Interviewer: The target is a DUF669 domain-containing protein from Listeriaceae.

Target sequence: MYNVDTTKGLNQRVEAGTYEVFINNMSEEALPSGKEFISVDILIRNDVQQPFQDRQFKERLWMKKDGTGYVLALLGSIKKAFGNEGEFNYPSFAEMREDFLRKPFQVKIDWATTKNEATGKEYTNLNFLEVNPTTLSALNHQFTAKQQPREPLNITDNDLPF

Starting nanobody: QVQLVETGGGLVQPGGSLRLSCTASGYIFRFHPMNWVRQAPGKGLEWLSGIEPFDGDTYYVDSVKGRFTISRDNAKNTLYLQMNSLQPDDTAVYFCARAQYFSEDLEDLDYWGQGTQVTVSS

A model of the two together, with the target as the first chain:
Amino acid sequence: MYNVDTTKGLNQRVEAGTYEVFINNMSEEALPSGKEFISVDILIRNDVQQPFQDRQFKERLWMKKDGTGYVLALLGSIKKAFGNEGEFNYPSFAEMREDFLRKPFQVKIDWATTKNEATGKEYTNLNFLEVNPTTLSALNHQFTAKQQPREPLNITDNDLPF
Amino acid sequence: QVQLVETGGGLVQPGGSLRLSCTASGYIFRFHPMNWVRQAPGKGLEWLSGIEPFDGDTYYVDSVKGRFTISRDNAKNTLYLQMNSLQPDDTAVYFCARAQYFSEDLEDLDYWGQGTQVTVSS
Repeated sequence: MYNVDTTKGLNQRVEAGTYEVFINNMSEEALPSGKEFISVDILIRNDVQQPFQDRQFKERLWMKKDGTGYVLALLGSIKKAFGNEGEFNYPSFAEMREDFLRKPFQVKIDWATTKNEATGKEYTNLNFLEVNPTTLSALNHQFTAKQQPREPLNITDNDLPF
Repeated sequence: QVQLVETGGGLVQPGGSLRLSCTASGYIFRFHPMNWVRQAPGKGLEWLSGIEPFDGDTYYVDSVKGRFTISRDNAKNTLYLQMNSLQPDDTAVYFCARAQYFSEDLEDLDYWGQGTQVTVSS
């Protein structure tokens, strides 16, 4: 018997759904234009029965227009999902990154498509609908060499997990 | 599914005031910059104002500074535009729009509402 499962193919986009995940990497990056962001690599854990195990998707946390800091709203929701309330201050990016890596949480996501009224250009964007506590706090994910965390860089070569 | 619905438009006399509302659904509202854009009859789209995520900073095109105030209520998933000292050339369809990051460039606005008509006439 041969089983072909379209959710196991290379380059298959993660479908809308609810997933048990963790942050595998965070890095400070910039577009060629100079626009700065934090790249957050979110990995679907393989120690929970779910589709798209081992798949990764990225979220960007953008620098504010006035340059005073990044928009960290998603990390705030994730920190709350870890079971922590309140305001948390980190003296460095490296210390913040370390506090978020390899801690499980749950997300609900979908994809939405619309046309820009000004240009007629179509957009399809990943949307977070919910950020929740994990249903399995023990993280027993089986890491591959491609999934190993890298030192933070100002480039995007660490976004090829599969 | 992302949905933005504007309300609060109508007919107003010159010098009057209106408050527009934009109710958002299908995404985590507080995570995104929000914007107001208008289109006067026979004219192109004009970016008016934007607000950063949460209770972030606000920005305005010069022609509306001091008259218009953008705000958001993240608990109600609602964006507002308070418009004071309205003049006939403020007559337009007013749209709310979302972005991934703050930008005054209309091509960076990824979701738009249907618009609400504001008419300023004697």

Designer: All structures and outcomes here are computed predictions rather than laboratory measurements.

Interviewer: Numbering sequentially along each chain, the first round is P53M, in the binder's CDR2. What happens?

Designer: Computed binding goes down sharply. Pro53 rests against Val71 in a target loop, whereas the methionine variant has no reliably modelled binding position. Proline's compact ring may suit that spot, or its rigidity may hold CDR2 in shape.

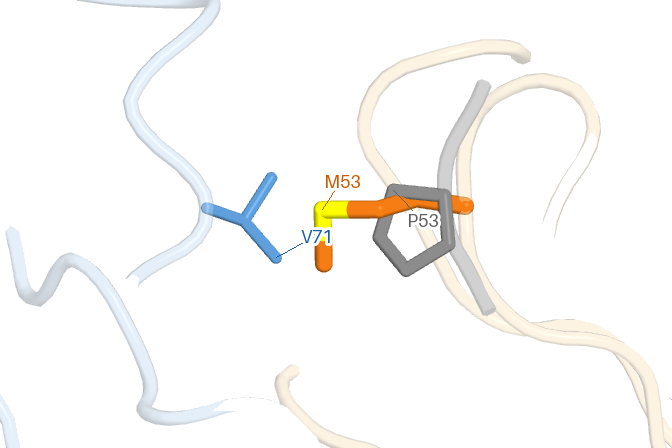
P53M beside target Val71, with the old side chain in gray, the new one in orange and target residues in blue. Throughout, dashed lines are the polar contacts of just the one model drawn; some don't hold up in repeat predictions, and the text doesn't count them.

Interviewer: What about F31L, in CDR1?

Designer: It is predicted to impair binding severely. The binder's Phe31 lies against Ala73 and Leu74 on a target helix, and with leucine the arrangement of the complex becomes uncertain. Leucine is hydrophobic too, so the ring's broad, flat shape may be what matters.

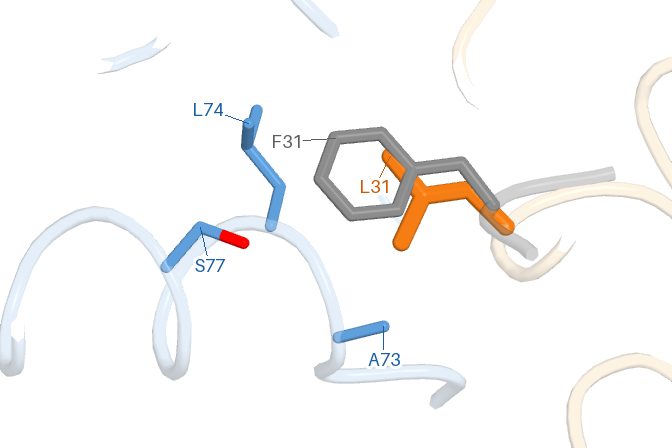
F31L with target Ala73, Leu74 and Ser77.

Interviewer: How does F102M, in CDR3, fare?

Designer: Computed binding goes up, and this variant becomes the baseline. Both side chains lean on the target's Lys65, though flexible methionine may follow the lysine's hydrocarbon stem more easily. Elsewhere, the binder's Tyr27 now meets target Asn127, and backbone hydrogen bonds appear from binder Gln1 to target Asp110 and from binder Asp110 to target Thr114. The benefit may therefore be partly indirect.

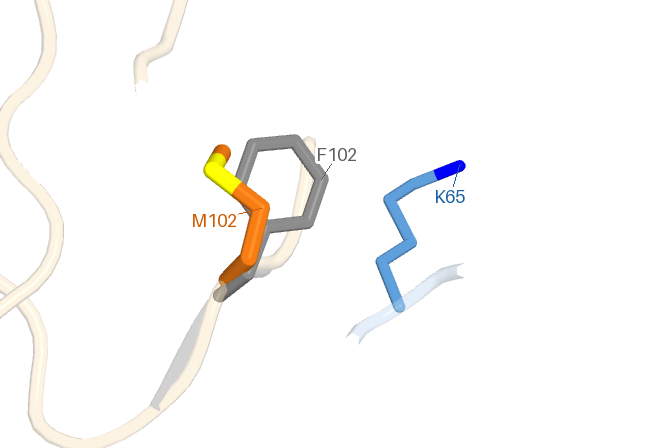
F102M next to target Lys65.

Interviewer: With Met102 in place, what does I28M do in CDR1?

Designer: That variant is expected to be a weaker binder. Ile28 sits against Phe128 and Leu129 on a target strand, and its backbone hydrogen-bonds to that of Phe128. Methionine also reaches Val131 but loses that bond, while the bonds from binder Gln1 to target Asp110 and binder Tyr111 to target Ala112 disappear. The extra reach apparently fails to compensate.

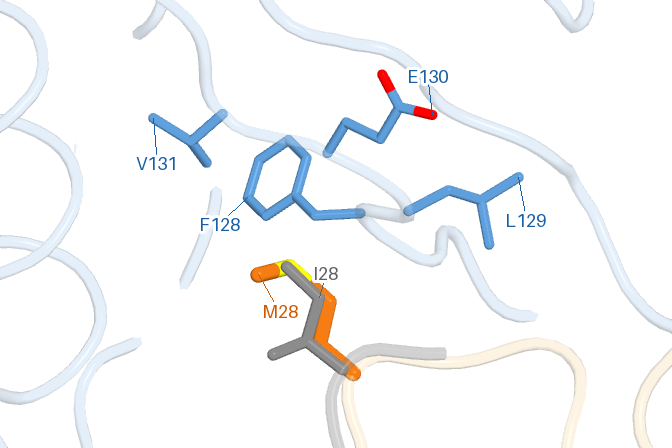
I28M alongside target Phe128, Leu129, Glu130 and Val131.

Interviewer: And P53N, in CDR2?

Designer: It is predicted to be highly damaging. Where proline touches target Val71, asparagine yields no dependable model of the complex. A small polar side chain seems no better a substitute than a long hydrophobic one.

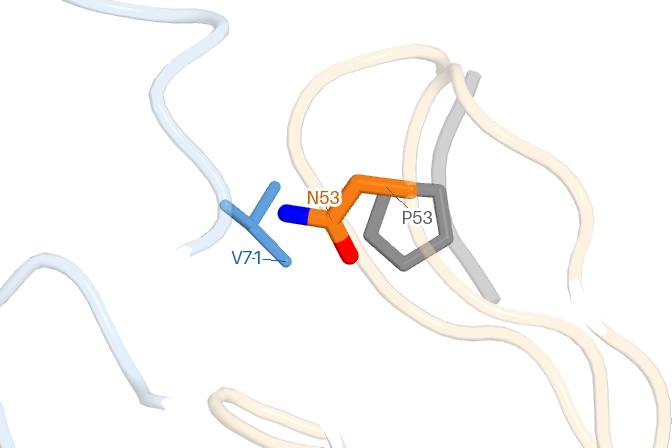
P53N near target Val71.

Interviewer: What comes of I28L?

Designer: Computed binding goes down. Leucine still touches target Phe128 and Leu129, but the backbone bond to Phe128 is gone. The binder's Gln1, Val2 and Tyr27 also lose contacts, although its Gly26 gains a bond to target Asn127. Isoleucine branches close to the backbone, which may favor the extended shape that pairs with a strand.

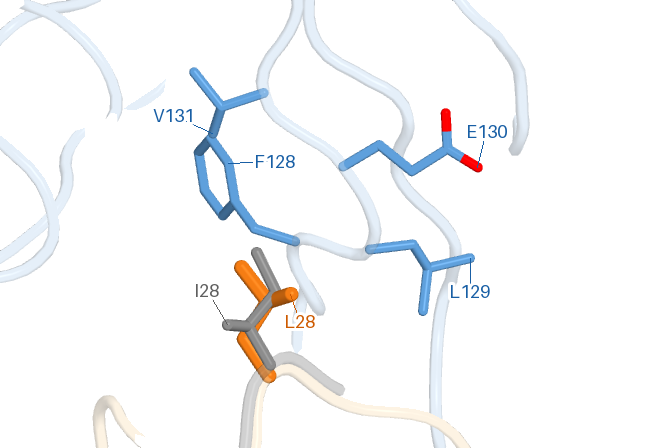
I28L with target Phe128, Leu129, Glu130 and Val131.

Interviewer: How does P53L compare with the baseline?

Designer: It is expected to be a far weaker binder. Leucine could in principle replace proline's hydrophobic contact with target Val71, yet the variant cannot be placed on the target with any certainty. Taken with methionine and asparagine, this suggests a need for proline's particular shape or backbone constraint.

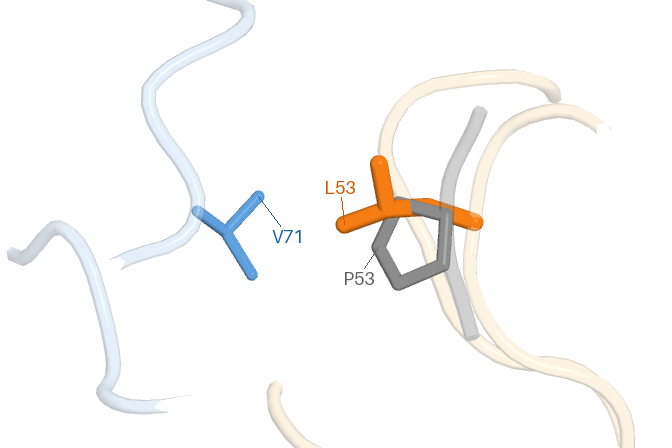
P53L beside target Val71.

Interviewer: The next round is Y101I, in CDR3. What is the prediction?

Designer: Computed binding goes down steeply. The binder's Tyr101 nestles against Lys35 and Trp62, both on target strands, while the isoleucine variant gives no trustworthy arrangement to inspect. An aromatic ring can cover both a tryptophan and a lysine stem, and a shorter, branched side chain probably cannot.

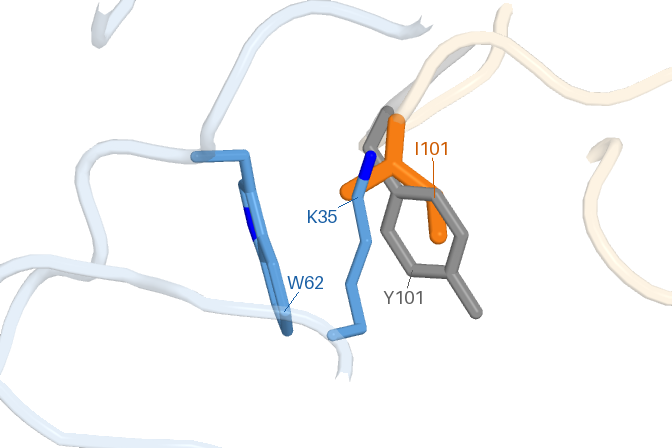
Y101I, with the variant laid onto the earlier design's pose, near target Lys35 and Trp62.

Interviewer: What does D57E do in CDR2?

Designer: This mutation is predicted to improve binding, and it joins F102M in the baseline. Aspartate and glutamate both sit near the target's Asp66, so the like charges remain close. Binder Gly26 gains a backbone bond to target Asn127, and binder Glu107 meets target Thr119. Meanwhile, the binder's Tyr27 and Arg98 lose their contacts with Asn127, and its Ile28 loses the backbone bond to target Phe128. The longer side chain may ease the repulsion, but these mixed changes do not clearly explain the gain.

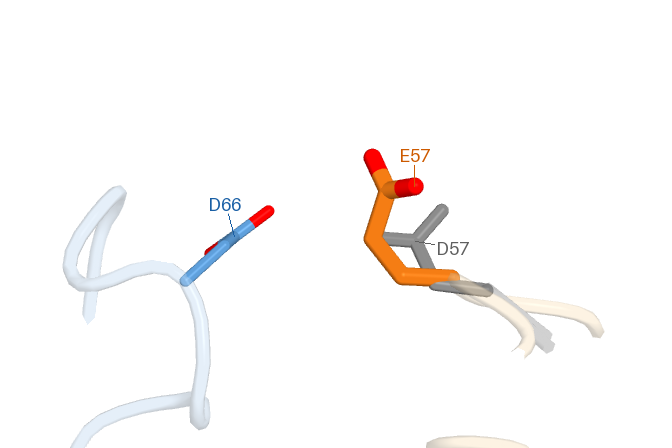
D57E next to target Asp66.

Interviewer: And F54E, in the same loop?

Designer: Computed binding goes up by a large margin, so F54E is carried forward too. Phe54 touches only target Ala73. Glutamate lies along Val71, Leu72 and Ala73 and hydrogen-bonds to the backbone of Leu72 and Ala73. Here a target loop turns into a helix, where exposed backbone NH groups would plausibly welcome a carboxylate. The binder's Tyr27, Ile28 and Arg98 also recover the contacts lost in the previous round, while its Gly26 gives up the new bond.

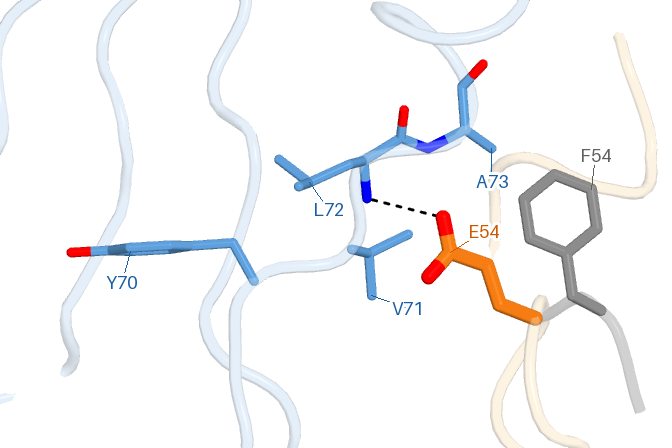
F54E with target Tyr70, Val71, Leu72 and Ala73.

Interviewer: On that baseline, what happens with F31D?

Designer: It is predicted to be very damaging. The binder's Phe31 now spans Ala73 and Leu74 on the target helix and Phe128 on the strand. Aspartate keeps the helix contacts but loses Phe128, and putting a charge in this hydrophobic patch is probably costly. A new contact between binder Gln100 and target Trp62 does not make up for it.

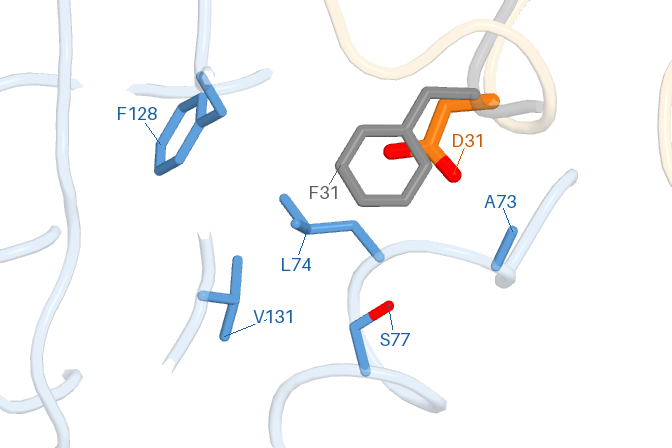
F31D among target Ala73, Leu74, Ser77, Phe128 and Val131.

Interviewer: What about I28F?

Designer: It is predicted to impair binding. Isoleucine here touches target Phe128, Leu129 and Glu130. Phenylalanine adds Val131 but forfeits the backbone bond to Phe128. Binder Arg98 also loses its bond to target Asn127, and binder Tyr111 parts from target Ala112. As with methionine and leucine, being hydrophobic does not seem to be enough.

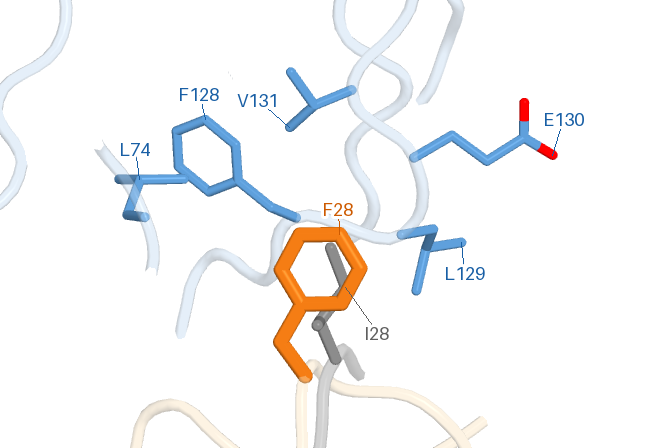
I28F with target Leu74, Phe128, Leu129, Glu130 and Val131.

Interviewer: How does L106E, in CDR3, turn out?

Designer: The variant is expected to be a weaker binder. Both residues make a backbone hydrogen bond to target Asn116, but glutamate drops leucine's contact with Ala118, whose methyl group likely prefers a nonpolar neighbor. Farther away, binder Glu54 loses its bond to target Ala73, and binder Tyr27 and Arg98 let go of target Asn127. The binder's Gly26 and Glu104 gain contacts, apparently too little to offset this.

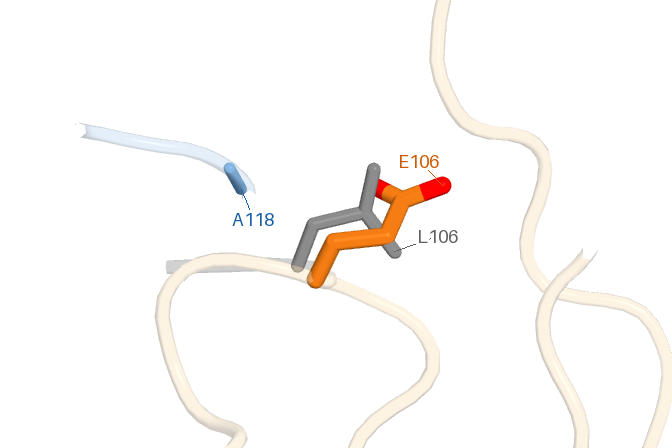
L106E beside target Ala118.

Interviewer: What is the effect of E52Q, in CDR2?

Designer: Computed binding goes down. Glu52 rests against target Lys64 and hydrogen-bonds to the backbone of Lys65, whereas glutamine only grazes those lysines and Val71. Binder Glu54 picks up a salt bridge to Lys64, but a negative charge at position 52 still seems useful for holding this lysine-bearing loop.

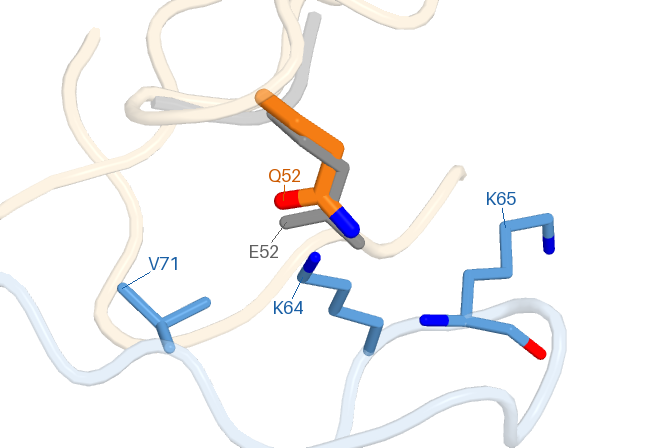
E52Q near target Lys64, Lys65 and Val71.

Interviewer: And L106V?

Designer: It is predicted to be tolerated, with computed binding essentially unchanged, and the baseline keeps leucine. Valine preserves both the backbone bond to target Asn116 and the contact with Ala118, while binder Glu104 comes to touch target Lys65. Set beside the glutamate variant, this suggests that nonpolar character matters more here than exact size.

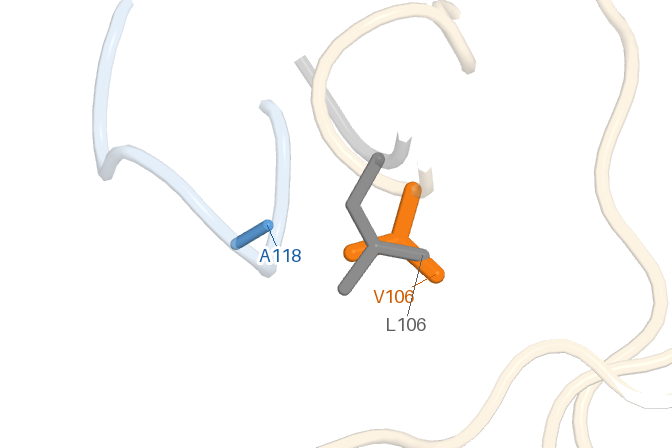
L106V next to target Ala118.

Interviewer: Which design ranks best overall?

Designer: The one carrying F54E/D57E/F102M. It is expected to be a far stronger binder than the starting nanobody, and its interface is modelled with confidence.

Final sequence: QVQLVETGGGLVQPGGSLRLSCTASGYIFRFHPMNWVRQAPGKGLEWLSGIEPEDGETYYVDSVKGRFTISRDNAKNTLYLQMNSLQPDDTAVYFCARAQYMSEDLEDLDYWGQGTQVTVSS

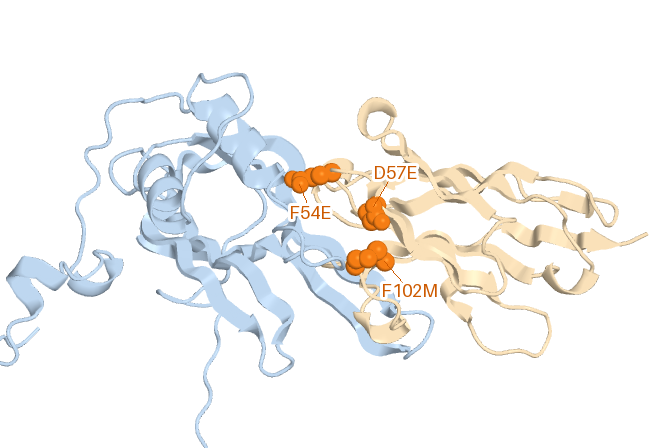
The whole final complex, with the target in pale blue, the binder in pale orange and the side chains changed by F54E/D57E/F102M as orange spheres.

Interviewer: So what does this target want from a binder?

Designer: In CDR1, the predictions favor Ile28 against the target's Phe128 strand and an aromatic Phe31 bridging that strand and the helix. In CDR2, they favor Pro53 on target Val71, flanked by acidic residues: Glu52 at the target's lysine loop and Glu54 at the start of its helix. Glutamate is also preferred to aspartate at binder position 57, for less clear reasons.

In CDR3, they favor an aromatic Tyr101 against target Lys35 and Trp62, methionine over phenylalanine at 102 beside target Lys65, and leucine or valine at 106 beside target Ala118. The binder's Arg98, Asp110, Tyr111 and Trp112 also line the target's strands, though no mutation tests them.

The predictions argue most strongly against replacing the binder's Pro53 or removing its aromatic rings at 31 and 101. They also disfavor methionine, leucine or phenylalanine at 28, a neutral glutamine at 52 and a negative charge at 106.